Q: The target is an odorant binding protein from Agrilus: MKILLFLLSCAFISNRIEASPMNEAQLANAAKLIRNVCQPKLKISDKLIENMHKGDFPENEKVMCYLECVLRMGQLMKNGKFDEKSALSQIPTLPPERQQPTRDSIKKCAEKGQNDDKCLAAFETAKCIYFDNPENYFLP

The starting nanobody, numbered sequentially along its chain, is: DVQLQASGGGSVQAGGSLRLSCVASQNIDDFNFMGWYRQVPGSQRERVALISEYFIEYAGSVEGRFTISRDNAKNSIYLQMNNLKPEDSAVYYCRAGGIFSYWGQGTQVTVSS

In silico complex, binder last:
Amino acid sequence: MKILLFLLSCAFISNRIEASPMNEAQLANAAKLIRNVCQPKLKISDKLIENMHKGDFPENEKVMCYLECVLRMGQLMKNGKFDEKSALSQIPTLPPERQQPTRDSIKKCAEKGQNDDKCLAAFETAKCIYFDNPENYFLP
Amino acid sequence: DVQLQASGGGSVQAGGSLRLSCVASQNIDDFNFMGWYRQVPGSQRERVALISEYFIEYAGSVEGRFTISRDNAKNSIYLQMNNLKPEDSAVYYCRAGGIFSYWGQGTQVTVSS
């Protein structure tokens, strides 16, 4: 039991420590895995998720808490708030062409993620990131 | 495979107008957004305008002079360019955004003084 939990923890850390940039296919696969966890948990429809990629961010509780699940699975949330330090530390794992645009969006939007309501914090951060650079939005 | 066909470029004097068209080979609702980009030789492509079902966005340098629009029935987007300036001279590219990026061939816009 303890050895298995340690190995799982090391596997996640090891993947990040290797610091090899993902290619676009690997990023898409990682996003799909996160969606497969968060979408059924929040019971959010395909249409609501797809419409966010088109720029539709309604203040719907399922949408906001889905985005919280997504950001938390990416280790971008800490204590119910967006964690800029953790987000910036993960930039080197992104495809090279996404690294600087994503860094810029995180720096512009991090303060939006400090609401005491974690779902609203995640929602405001993700929405800010989208409209800062829609062509670079890759959240599931 | 997705194909984007851009057209409508040409030469005009400063203050003139042009209308660019981009026709997609599939339903444009399948994309997250579409847009127009432009490139001057030796520079990177710059975003001019984006459009989706839910938003329109313009670069600050063209806001108020350019209008992007959609016609879903014709699988097309358009860029109406008014009050053209010499600095608007560039190759204009149509883009469709989604999981993958698709680019049309460029169409040259030349604005003379």
């Amino acid at each position: 039991m303890k050895i298995l939990l340690f190995l799982l923890s090391c596997a996640f850390i090891s993947n990040r420590i290797e610091a090899s940039p993902m290619n676009e296919a690997q990023l898409a696969n990682a996003a799909k895995l996160i969606r497969n966890v968060c979408q059924p948990k929040l019971k959010i429809s395909d249409k609501l998720i797809e419409n966010m990629h088109k720029g539709d961010f309604p203040e719907n509780e399922k949408v906001m808490c889905y985005l919280e699940c997504v950001l938390r699975m990416g280790q971008l949330m800490k204590n119910g708030k967006f964690d800029e330090k953790s987000a910036l530390s993960q930039i080197p794992t992104l495809p090279p062409e996404r690294q600087q645009p994503t860094r810029d969006s995180i720096k512009k939007c991090a303060e939006k993620g400090q609401n005491d309501d974690k779902c609203l914090a995640a929602f405001e951060t993700a929405k800010c990131i989208y409209f800062d650079n829609p062509e670079n939005y890759f959240l599931p | 495979d997705v194909q984007l066909q851009a057209s409508g470029g040409g030469s005009v004097q400063a203050g003139g107008s042009l209308r660019l068209s981009c026709v997609a080979s599939q339903n444009i609702d399948d994309f997250n957004f579409m847009g127009w980009y432009r490139q001057v030789p030796g520079s990177q492509r710059e975003r001019v305008a984006l459009i989706s079902e839910y938003f329109i966005e313009y670069a600050g340098s063209v806001e108020g002079r350019f209008t992007i629009s959609r016609d879903n029935a014709k699988n097309s987007i358009y860029l109406q360019m008014n009050n053209l300036k010499p600095e608007d001279s560039a190759v204009y590219y149509c883009r469709a955004g989604g999981i993958f990026s698709y680019w049309g061939q460029g169409t040259q816009v030349t604005v003379s003084s």

A: All structures and binding effects here are computed estimates that only experiments could confirm.

Q: What does the first step, Y54->F in the binder's CDR2, do?

A: It ranks far higher and becomes the baseline. The ring still lies against target N51, K54 and D56, but the hydrogen bond to N51 goes with the hydroxyl. Perhaps that bond does not repay the cost of stripping water from a polar group.

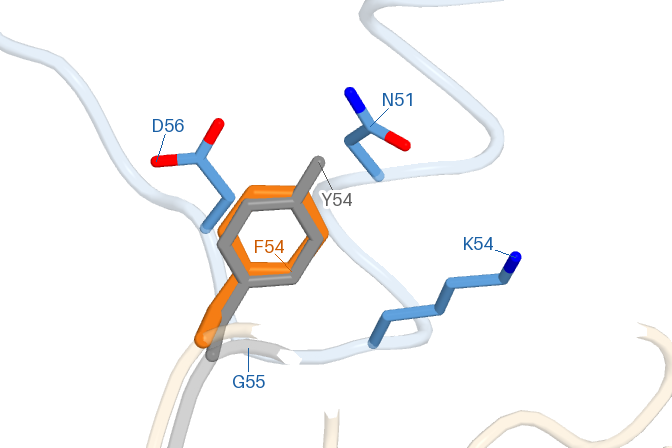
Y54->F, with the old side chain gray, the new one orange, and target N51, K54, G55 and D56 blue. Each close-up shows one of several predicted models, with close polar atoms joined by dashes; only those that persist from model to model count as bonds in the text.

Q: What about N32->D in CDR1 with E53->P in CDR2?

A: The pair ranks higher, and both are kept. Binder D32 rests against target H53 as the asparagine did, while proline gives up the glutamate's salt bridge to target K54 and has no lasting contact. Proline may stiffen the loop, but neither substitution can be credited alone.

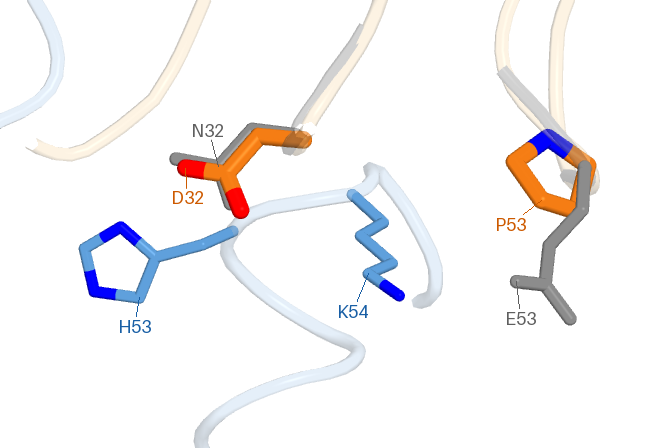
N32->D and E53->P beside target H53 and K54.

Q: And E57->M, also in CDR2?

A: This ranks far higher and joins the baseline. Glutamate only grazed target F131 and P134, whereas methionine settles against both. A nonpolar chain probably suits these two rings better, and the gain comes despite binder R95 losing its salt bridge to target E135.

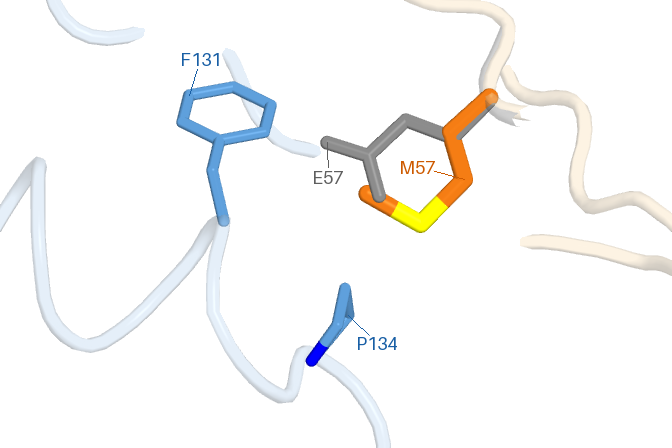
E57->M near target F131 and P134.

Q: How does D32->E fare alongside S52->D in CDR2?

A: It ranks far lower, so the baseline stays. Binder D32 touched target H53, and binder S52 hydrogen-bonded to the backbone of target K54. The variant has no reliable modelled placement, so contacts cannot explain the drop, though aspartate lacks serine's hydrogen-bond donor.

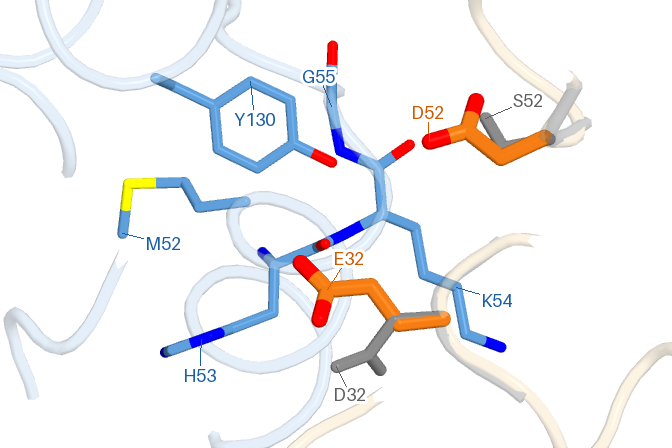
D32->E and S52->D laid onto the earlier pose, with target M52, H53, K54, G55 and Y130.

Q: What comes of F33->L in CDR1 plus M57->V?

A: Together they rank far lower and are dropped. Leucine keeps the phenylalanine's contacts with target P134 and E135, but valine loses methionine's hold on target F131 and P134. Its shorter reach is a plausible cause, although leucine may contribute.

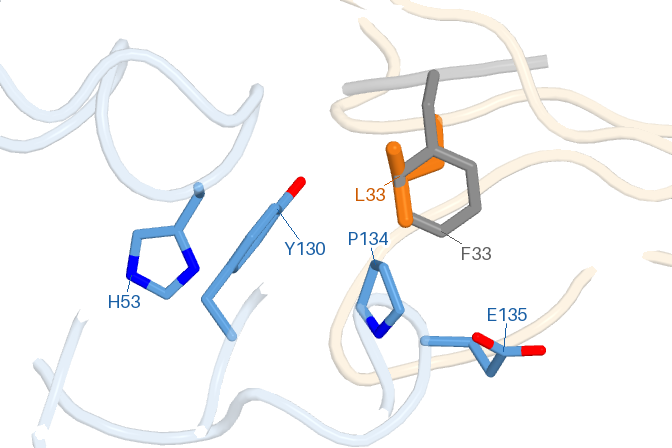
F33->L among target H53, Y130, P134 and E135.

Q: And P53->E with M57->K?

A: That design ranks far lower than the baseline. Glutamate restores the salt bridge to target K54, while lysine trades packing against target F131 and P134 for a hydrogen bond to the F131 backbone. These polar links seem not to replace what methionine, proline or both provide.

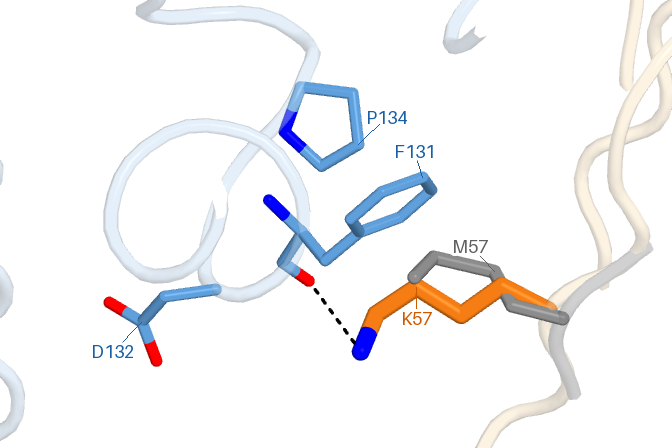
M57->K beside target F131, D132 and P134.

Q: What happens with L50->E in CDR2?

A: It ranks far lower. Leucine lay against target P134, and glutamate instead brings negative charge close to target E135, which probably repels it. Binder M57 also loses contact with target F131, although binder R95 regains its salt bridge to target E135.

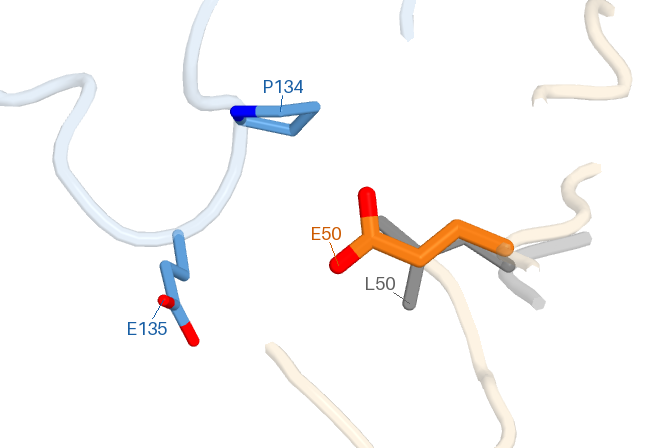
L50->E next to target P134 and E135.

Q: How about F55->T in the same loop?

A: Threonine ranks far lower. The phenylalanine spanned target K54, G55, Y130, F131 and P134, and its small replacement merely brushes the first four. Binder F33 loses target P134, and binder M57 loses target F131. New contacts from binder L50, S52 and P53 apparently cannot make up for the ring.

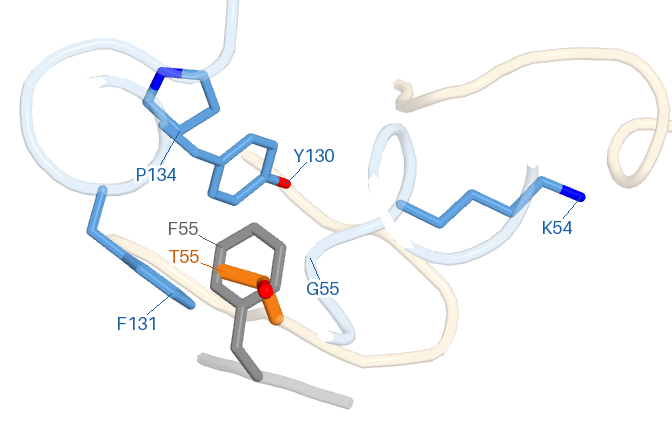
F55->T with target K54, G55, Y130, F131 and P134.

Q: Where does F54->R land?

A: Far lower than the baseline. A ring that rested on target N51, K54 and D56 becomes a flexible, charged chain, and the binder can no longer be placed with confidence. Loss of the flat nonpolar face may matter, but no new contacts can confirm it.

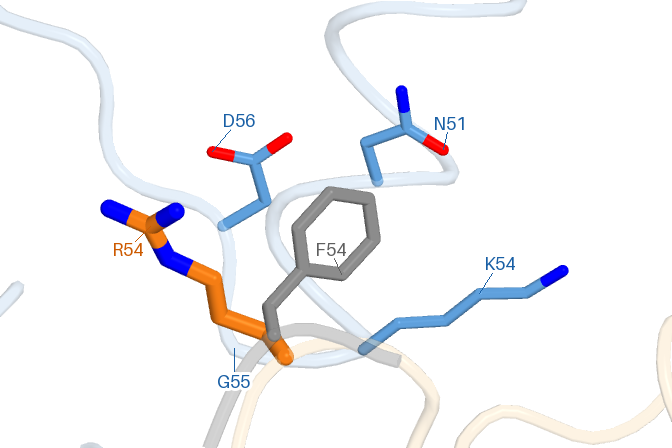
F54->R near target N51, K54, G55 and D56.

Q: What does D29->S in CDR1 change?

A: The ranking is about the same, and the baseline keeps D29. Both residues hydrogen-bond to target K54 through their own backbone, which may be why the side chain matters little.

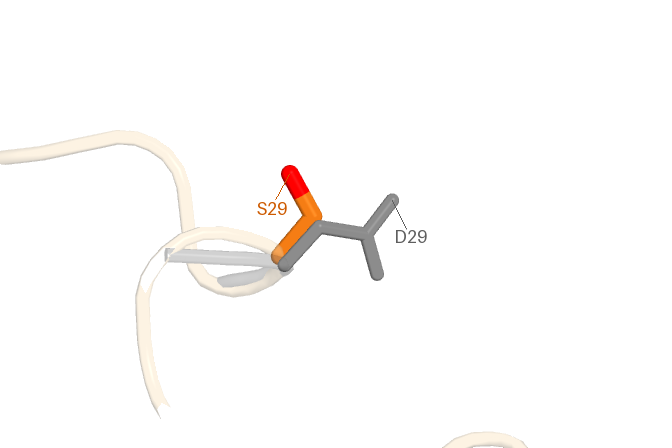
D29->S, with no target residue near enough to draw.

Q: And D32->E by itself?

A: It ranks lower. Both acids touch target H53, so the contacts don't explain why, though the longer chain may fit less comfortably. The drop is smaller than when S52->D accompanies it, suggesting that S52->D does harm of its own.

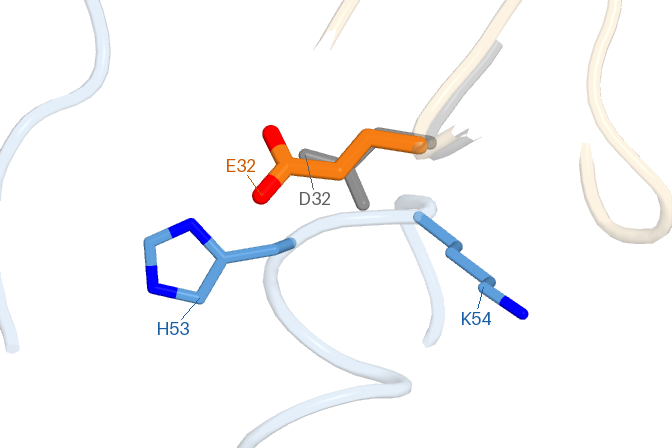
D32->E beside target H53 and K54.

Q: What about F31->D in CDR1 with R95->Y in CDR3?

A: This step ranks far lower. In the baseline, binder F31 skims target K54 and binder R95 leans on target E135. The variant's pose is too uncertain to assign blame, although removing positive charge beside that glutamate could be costly.

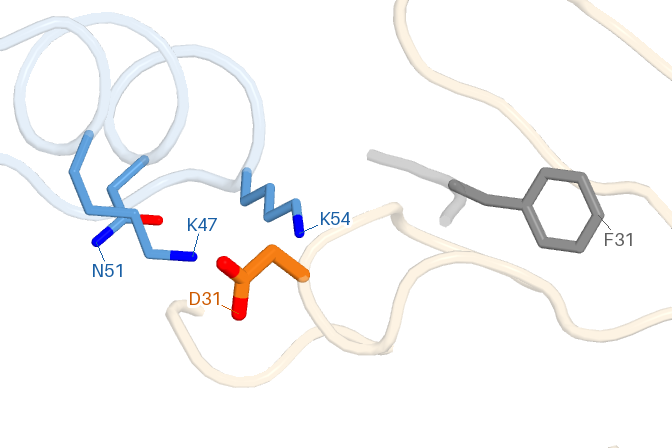
F31->D laid onto the earlier pose, with target K47, N51 and K54.

Q: How does F33->M compare?

A: It ranks about level, so F33 stays. Methionine keeps the contact with target P134 but not E135, while binder I99 gains a backbone hydrogen bond to target R98 and packing against target F138. These changes may offset each other.

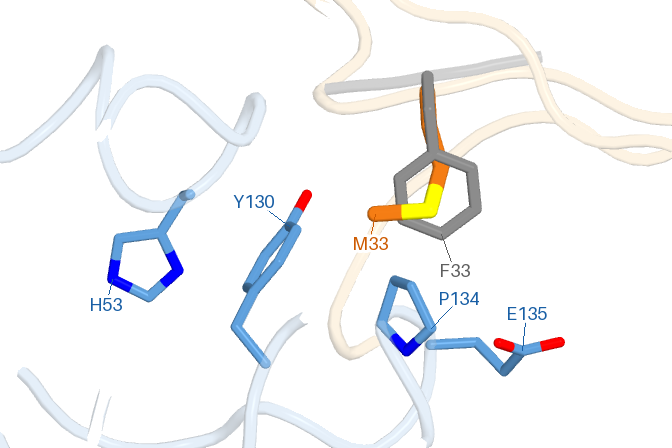
F33->M among target H53, Y130, P134 and E135.

Q: And D29->A?

A: The ranking is essentially unchanged, and so the baseline stands. The backbone hydrogen bond to target K54 survives, as it does with serine, supporting the idea that this position needs no particular side-chain contact.

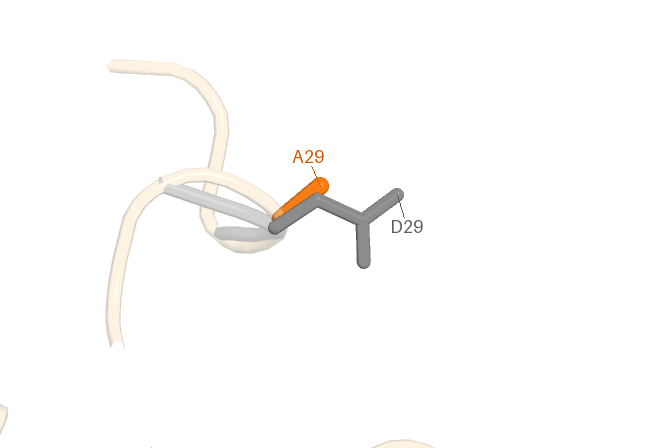
D29->A, with no target residue within drawing range.

Q: What is the effect of L50->R?

A: Arginine ranks far lower. Leucine's contact with target P134 gives way to a complex with no dependable pose. Since both charges fare badly here, the position probably needs a compact nonpolar side chain, despite the nearby target E135.

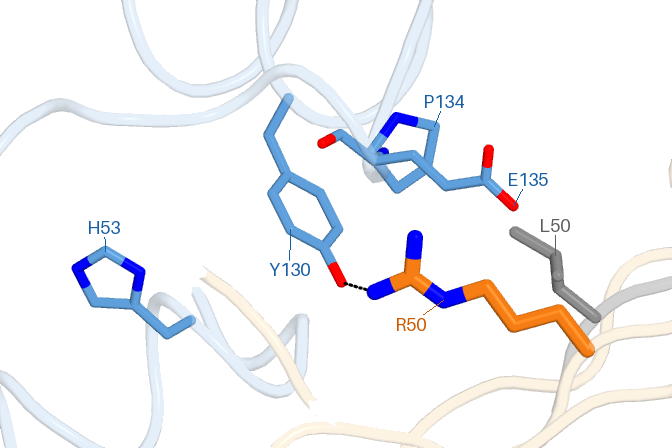
L50->R near target H53, Y130, P134 and E135.

Q: What if F31->Q comes with F54->V?

A: The result ranks far lower. Binder position 31 goes from a glancing touch on target K54 to a backbone hydrogen bond with it. Valine touches target G55 and D56 but loses N51 and K54. That reduced reach may be responsible, though the substitutions are not separated.

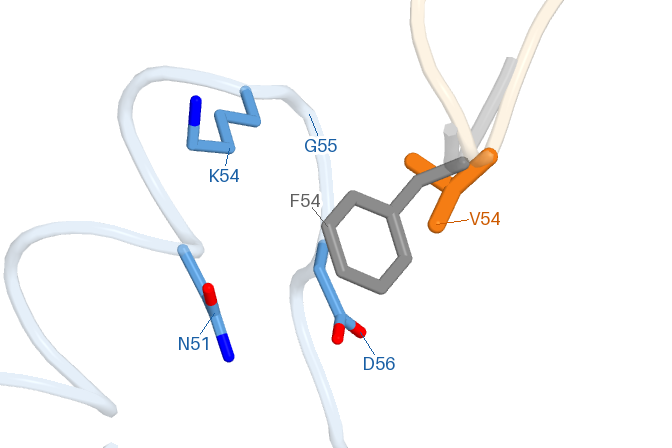
F54->V beside target N51, K54, G55 and D56.

Q: And F54->L alone?

A: Leucine also ranks far lower. No trustworthy pose shows what replaces the ring's contacts with target N51, K54 and D56. The outcome suggests that being hydrophobic is not enough here, and that shape matters.

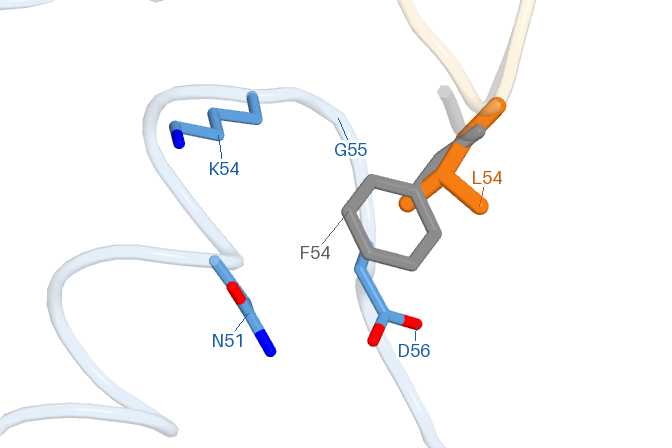
F54->L with target N51, K54, G55 and D56.

Q: How do F33->L and F54->W do together?

A: They rank far lower. Tryptophan retains the contacts with target N51, K54 and D56, while leucine keeps target P134 but loses E135. Binder R47 gains a hydrogen bond to target N133, and binder S52 now presses against target K54. The contacts don't clearly explain so large a drop, and either substitution could contribute.

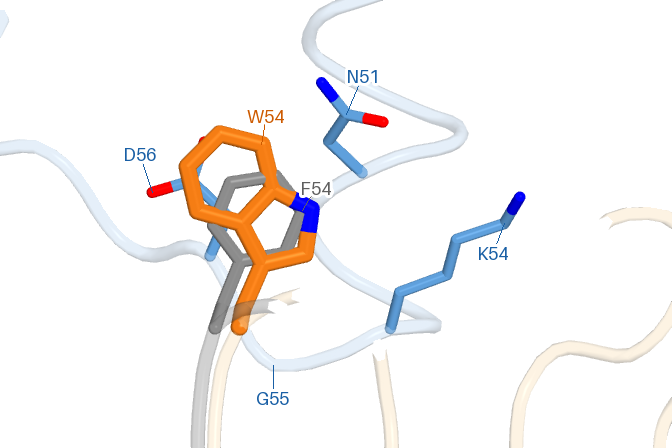
F54->W near target N51, K54, G55 and D56.

Q: Which design is best overall?

A: The one carrying N32->D, E53->P, Y54->F and E57->M, which ranks far higher than the start and has a confidently predicted interface: DVQLQASGGGSVQAGGSLRLSCVASQNIDDFDFMGWYRQVPGSQRERVALISPFFIMYAGSVEGRFTISRDNAKNSIYLQMNNLKPEDSAVYYCRAGGIFSYWGQGTQVTVSS

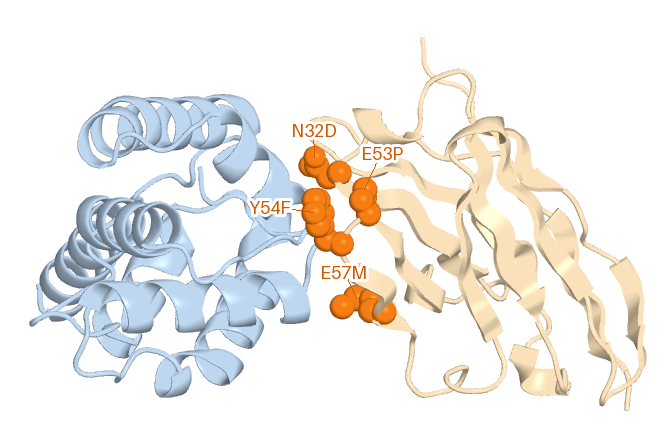
The whole final complex, with the target pale blue, the binder pale orange and the side chains that differ from the start as orange spheres.

Q: So what does this target want from a binder?

A: The predictions favor a nonpolar CDR2 face. Binder F54 covers target N51, K54 and D56, and binder F55 reaches from target K54 and G55 to Y130, F131 and P134. Binder M57 lies on target F131 and P134, with binder L50 and F33 also meeting that proline. Methionine serves about equally at binder position 33, and position 29 accepts serine or alanine.

Around this face, the favored design keeps binder S52 bonded to the target K54 backbone, binder D32 against target H53, and binder Y37, R47 and R95 around target E135, though Y37 and R47 are never varied. The predictions argue against charge at binder position 50, glutamate at 32 or 57, threonine at 55, and replacing the plain phenyl ring at 54. Added hydrogen bonds and salt bridges do not by themselves improve predicted binding, which appears to depend more on well-fitted nonpolar contact.